Design review of a minibinder against a Knr4/Smi1-like protein

The starting design is a 78-residue minibinder that lays its second and third helices against a Knr4/Smi1-like domain-containing protein from Sphingobium yanoikuyae. All structures and binding outcomes described here are computed, and none comes from an experiment.

Target sequence: MADLSRIKALELAIGLPFPKSYRQFLEEHKWVSHRPEWIVRANPDRWGVHGLFELDGGASYAQSDEAYRLVFDVIPNAFCPIGEDASGNLYLIDCRTEAGPIFWWDHERSAFSDGLESVSETFSKFLEDIAPE

Starting binder sequence: SEEEEAEYRQIVIDAIKRKLARLKAKGKDTVRVRIESFLLERAENGDPDAMESLENILYRFRKKAREAGLDDFDDLDD

Computed backbone of the complex, before any changes:
Amino acid sequence: MADLSRIKALELAIGLPFPKSYRQFLEEHKWVSHRPEWIVRANPDRWGVHGLFELDGGASYAQSDEAYRLVFDVIPNAFCPIGEDASGNLYLIDCRTEAGPIFWWDHERSAFSDGLESVSETFSKFLEDIAPE
Amino acid sequence: SEEEEAEYRQIVIDAIKRKLARLKAKGKDTVRVRIESFLLERAENGDPDAMESLENILYRFRKKAREAGLDDFDDLDD
């Protein structure tokens, strides 16, 4: 379960509050890891989901604020990492709207825009679309 | 066996370390270096998801090398 002070600190660093659905997810869920990797139903051959990040300050699992520090200077303003696939690629949420559109980003592309793909129009739809293969 | 699995994990970790050292020396792909260094730290701390990601990254890296006609890490560029 996410730490409220860490949520607020990350929102401050991003400059916007999280979409309500994502904030609620962080407050209600423990760290999520899928072995074997889950998929996004809309494109199961390309969009794997290894796990969704925590924000509880734990040392053993990936944290959204740690991931943000790695990439804040290359992702668009108001975007935040929320998860990963099994190859180190990132899922990003766009915090500029309450819908919270979700993108997948291939970290091996030299230009950010060349590796960015739109996955879901909302965070809620993203959660509905991930499933075991 | 458990001993064989641990040895394999160390081989993968060492290969990723060599890849990252070469990328750092060239000063290229700094975001890729940051992300893969993060995975490496997680794997060394016992995160099995990070370990699997490193294995997949190494597999893809070596596949690109074979397709380019290269035989080892020493010949690969980013």

On binder helix 2, Val31, Ile35 and Phe38 cover a largely hydrophobic patch formed by target Leu70, Val71, Val74 and Trp105, while binder Arg34 pairs with target Asp73. On helix 3, binder Asp49 and Glu52 face target Arg35 and His50, and the following turns run along the target loop at Ala86 and Ser87. Both helices reach target His107 and Glu108. Each step makes substitutions in the working design, meaning the best binder so far.

Step 1 makes I35V and D49E, and the modelled interface deteriorates. Binder Ile35 touches target Val71, Trp105 and His107, whereas the shorter valine reaches only His107. Binder Glu49 keeps the aspartate's links to target Ser33 and Arg35 and adds a hydrogen bond to His50. Lost hydrophobic contact seems the likelier cause, though the two effects cannot be separated. The starting design stays.

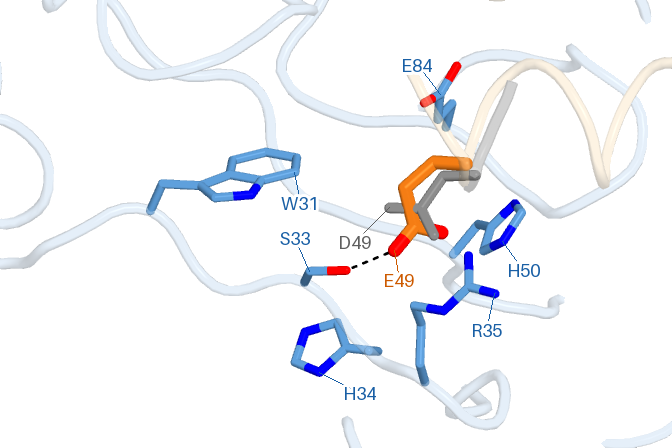
D49E near target Ser33, Arg35 and His50, with the old side chain gray, the new one orange and target residues blue. Here and below, any dashes link polar atoms that lie close in one sampled model; a bond that most other predictions lack is treated as absent in the text.

Step 2, E36Y with E52D, gives a poorer predicted binder. Beforehand, binder Glu36 hydrogen-bonds to target His107, and binder Glu52 engages target Arg35 and His50. The variant cannot be placed reliably, so its contacts are unknown. Aspartate may be too short, or tyrosine too bulky, and neither is kept.

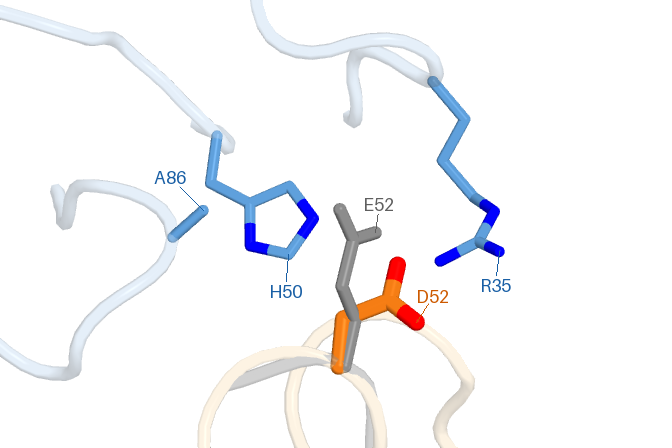
E52D laid onto the earlier design's pose, beside target Arg35, His50 and Ala86.

In step 3, D47S and I57R are predicted to be damaging together. Binder Asp47 only grazes target Ser60, while binder Ile57 rests against target Ser87 and His107. No dependable pose emerges for the variant. Putting a long, charged side chain at a packing position is a plausible but unproven cause, and the pair is dropped.

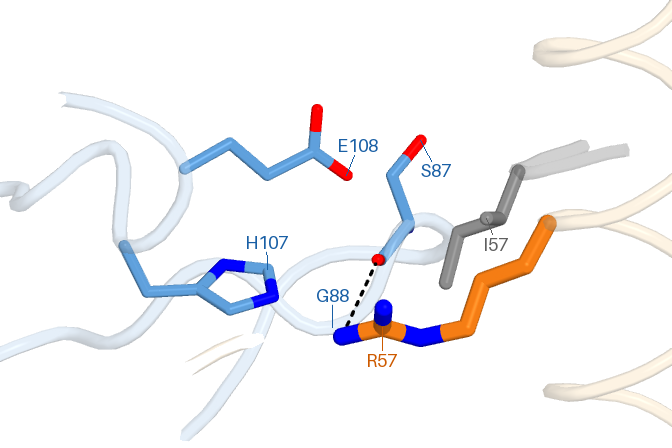
I57R with target Ser87, Gly88, His107 and Glu108.

With F38V and R42I in step 4, the modelled interaction gets much weaker. The substitutions remove a binder ring lying against target Glu66 and Leu70, along with the charge that pairs with target Glu84. They also put β-branched residues, which favor helices less, on successive turns. Any of this could contribute, but the variant's position on the target is uncertain. It is discarded.

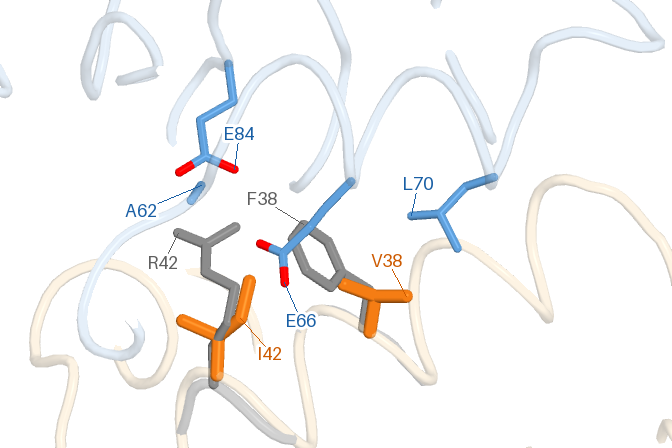
F38V and R42I laid onto the earlier design's pose, near target Glu66, Leu70 and Glu84.

Step 5 introduces E52Y, and the modelled interface improves. The glutamate's salt bridge to target Arg35 and hydrogen bond to His50 give way to packing against Arg35, His50 and Ala86. A broad ring probably covers this surface better, while binder Asp49 still supplies the negative charge and now also hydrogen-bonds to target Trp31. The gain comes despite losing the salt bridge between binder Arg42 and target Glu84. E52Y enters the working design.

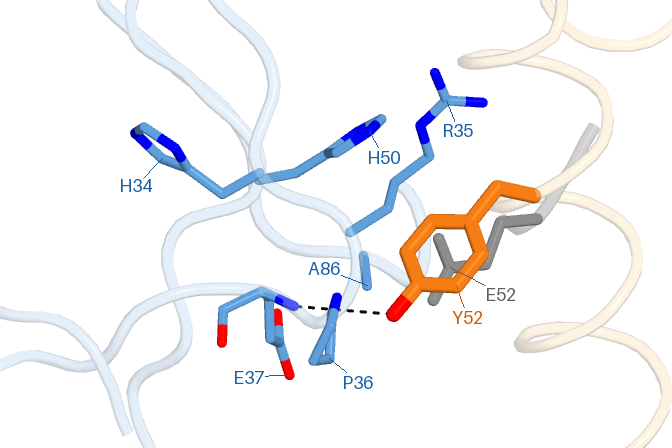
E52Y among target Arg35, Glu37, His50 and Ala86.

Step 6 combines V31L and N56W, yielding a far poorer predicted binder. Binder Val31 sits against target Val74 and Trp105, and binder Asn56 hydrogen-bonds to the backbone of target Ala86. Both replacements are larger, so crowding is possible, but there is no trustworthy pose to show where. Neither is carried forward.

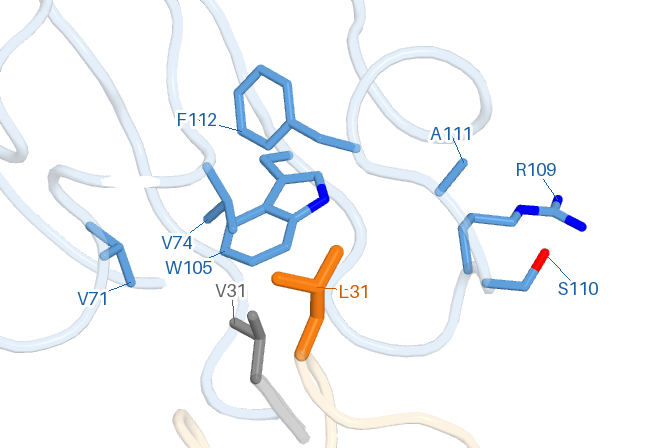
V31L beside target Val71, Val74 and Trp105.

The step 7 pair, E36Q and F38N, is predicted to be advantageous. Binder Glu36 holds a negative charge close to target Glu108. Glutamine removes that charge, keeps the hydrogen bond to target His107 and forms another to Glu108 itself. Binder Asn38 retains contact with target Leu70 but loses the phenylalanine's contact with Tyr61. Elsewhere, binder Lys19 gains a salt bridge to target Glu108. Relief of repulsion is a reasonable explanation, although neither substitution is tested alone. Both join the working design.

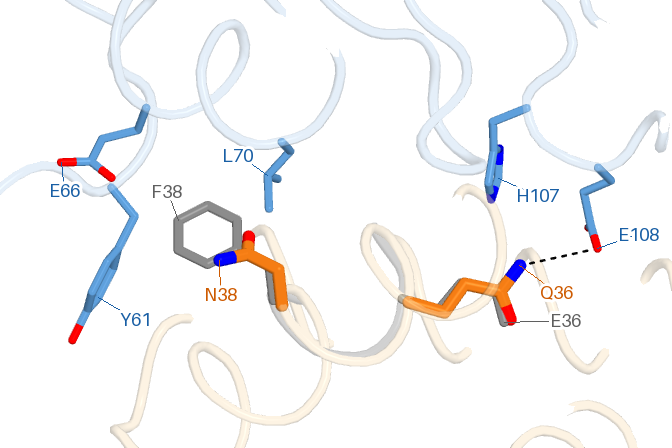
E36Q and F38N with target Tyr61, Leu70, His107 and Glu108.

Step 8 brings R32Q and F61W, and the modelled interaction gets stronger. Binder Gln32 touches target His107 as well as Glu108, where arginine touches only the latter. Binder Phe61 has no lasting contact, but tryptophan lies against target Glu108 and hydrogen-bonds to it, presumably through the indole NH. Together these appear to outweigh the loss of the binder Lys19 salt bridge and of contact between binder Ile35 and target Trp105. Both are kept.

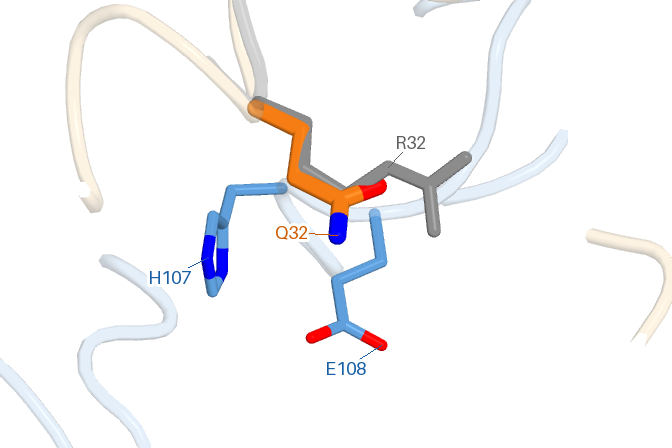
R32Q next to target His107 and Glu108.

In step 9, R34K with S53K is predicted to be strongly deleterious. Binder Lys34 reproduces arginine's bonds to target Asp73 and the Leu70 backbone. Binder Lys53 trades serine's hydrogen bond to the target Ala86 backbone for a salt bridge with Glu84 and packing around His50 and Ala86. Nearby, binder Asp49 loses its hold on target Trp31, hinting that helix 3 is displaced. The contacts do not fully explain so large a loss, and the working design is unchanged.

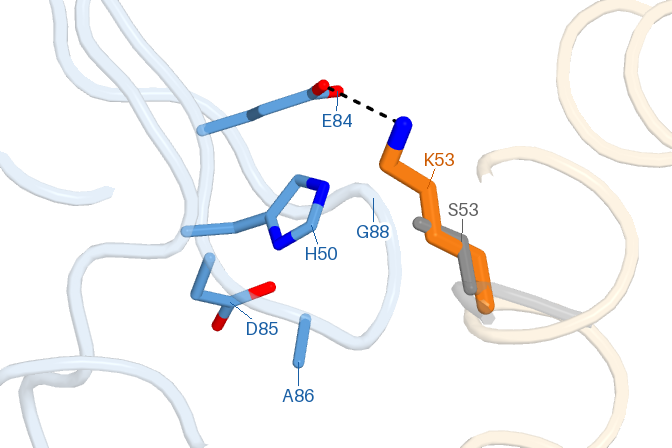
S53K among target His50, Glu84 and Ala86.

Step 10 tests S53K alone, and the modelled interface deteriorates. The lysine again reaches target Glu84 at the expense of the backbone bond, and binder Asp49 again loses its hydrogen bond to target Trp31. A small side chain seems to seat this helix better, so serine stays. The loss is milder than in step 9, which suggests that R34K adds harm there.

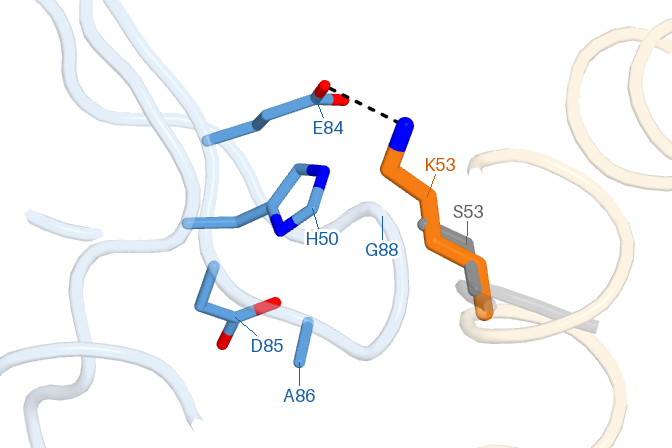
S53K with target His50, Glu84, Asp85, Ala86 and Gly88.

Step 11, D29N plus I35V, is predicted to be neutral. Binder Asn29 gains a hydrogen bond to the backbone of target Glu108, where aspartate has no consistent contact, while binder Val35 falls short of target Val71. The gain and loss may cancel. Neither substitution is adopted.

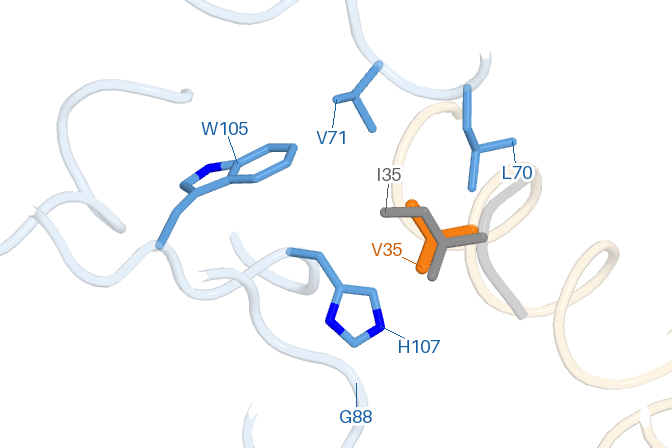
I35V near target Val71, Trp105 and His107.

P48E, in step 12, leaves predicted binding about the same. Glutamate gives up proline's packing against target Arg35, but the hydrogen bond from the binder backbone to that residue survives. The side chain apparently matters little here, and the working design keeps proline.

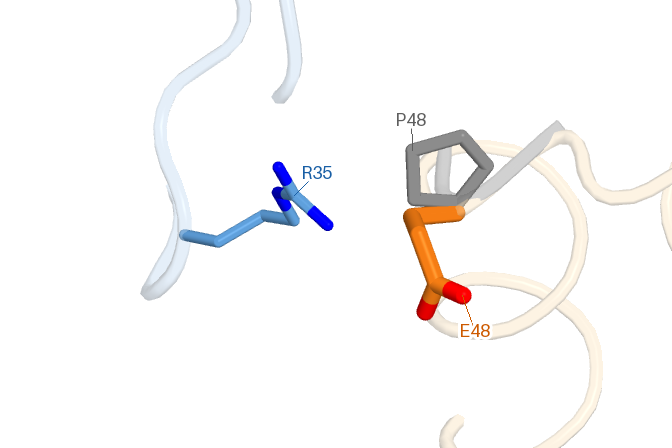
P48E beside target Arg35.

Step 13 makes R34Y, and the modelled interaction gets far weaker. Binder Arg34 forms a salt bridge with target Asp73 and a hydrogen bond to the Leu70 backbone, whereas tyrosine merely brushes Leu70. As this is the only substitution, those polar links look like an important anchor for helix 2. Arginine remains.

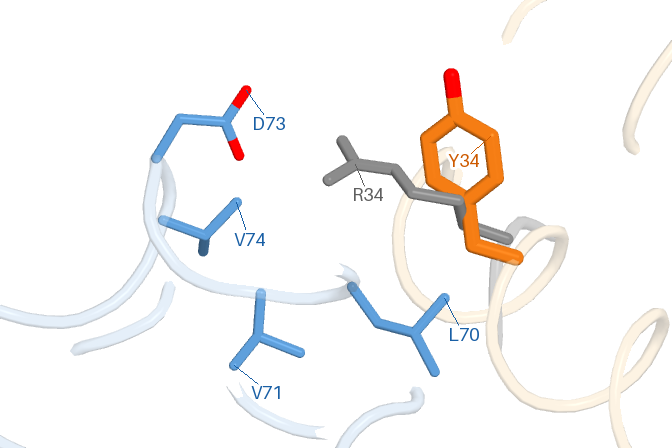
R34Y with target Leu70, Val71, Asp73 and Val74.

In step 14, N38E is predicted to be tolerated, without gain. Glutamate leans on target Leu70 just as asparagine does, suggesting that this position accepts either a neutral or an acidic polar residue. The working design retains asparagine.

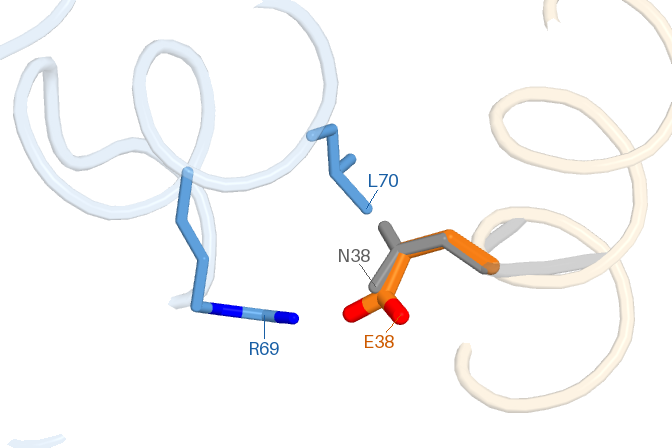
N38E near target Arg69 and Leu70.

Step 15 pairs V31G with P48E, and the modelled interface holds level. Glycine loses most of valine's contact with target Val71, Val74 and Trp105, while binder Glu48 behaves as before. In apparent compensation, binder Gln32 forms a backbone-to-backbone hydrogen bond with target His107, and binder Ile35 reaches target Leu90 and Trp105. The helix may settle closer without the valine. The pair is not taken up.

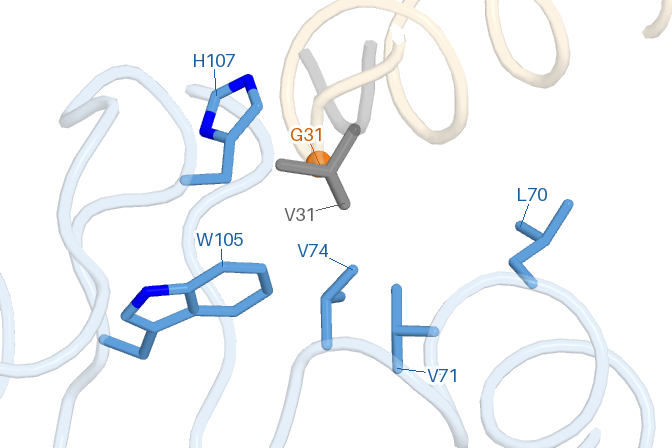
V31G facing target Val71, Val74, Trp105 and His107.

Step 16, I35V with D72S, produces a poorer predicted binder. Binder Val35 again loses target Val71, while binder position 72 makes no persistent contact as either residue. Shortening Ile35 is the likelier cause, in line with steps 1 and 11, though an indirect effect of D72S cannot be excluded. Both are left out.

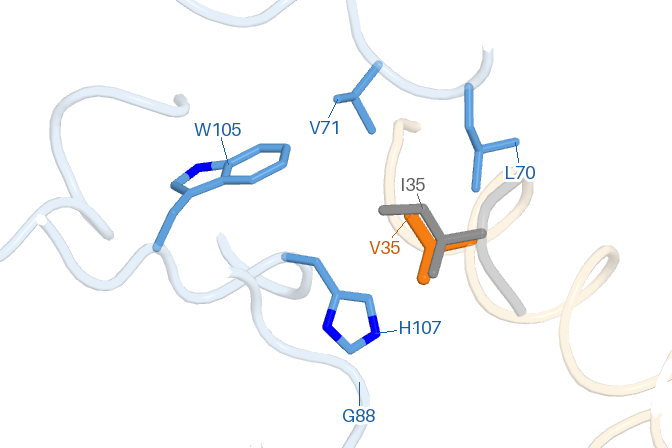
I35V among target Leu70, Val71, Trp105 and His107.

The best design overall is the one reached in step 8. It carries R32Q, E36Q, F38N, E52Y and F61W, and is a far better predicted binder than the start, with a confidently modelled interface.

Final binder sequence: SEEEEAEYRQIVIDAIKRKLARLKAKGKDTVQVRIQSNLLERAENGDPDAMYSLENILYRWRKKAREAGLDDFDDLDD

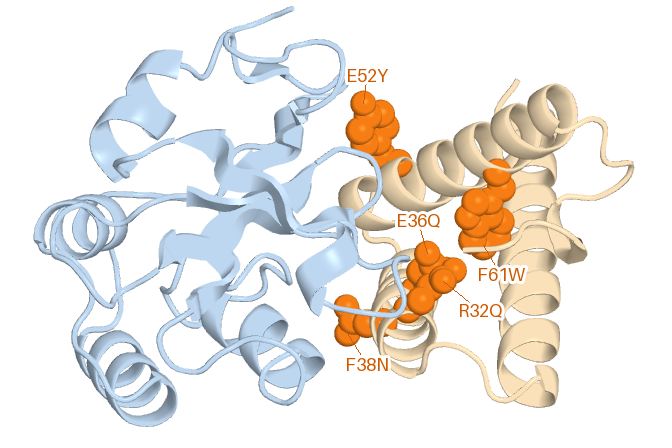
The whole final complex, with the target pale blue, the binder pale orange and side chains that differ from the start as orange spheres.

On binder helix 2, the predictions favor arginine at 34 for target Asp73 and the Leu70 backbone, and probably isoleucine at 35 to reach target Val71. On helix 3, they favor tyrosine at 52 across target Arg35 and His50, and a small hydrogen-bonding residue at 53 against the target Ala86 backbone, with binder Asp49 linking target Trp31, Ser33 and Arg35. Around target His107 and Glu108, they favor neutral hydrogen-bond donors, namely binder Gln32, Gln36 and Trp61, although each arrives as part of a pair. Binder positions 38 and 48 accept glutamate, and 31 appears able to shrink.

The predictions argue against replacing binder Arg34 or placing lysine at 53, even for a new salt bridge. More tentatively, because the evidence comes from pairs, they disfavor shortening binder Ile35, putting arginine at 57, enlarging 31 and 56 together, and using β-branched residues at both 38 and 42.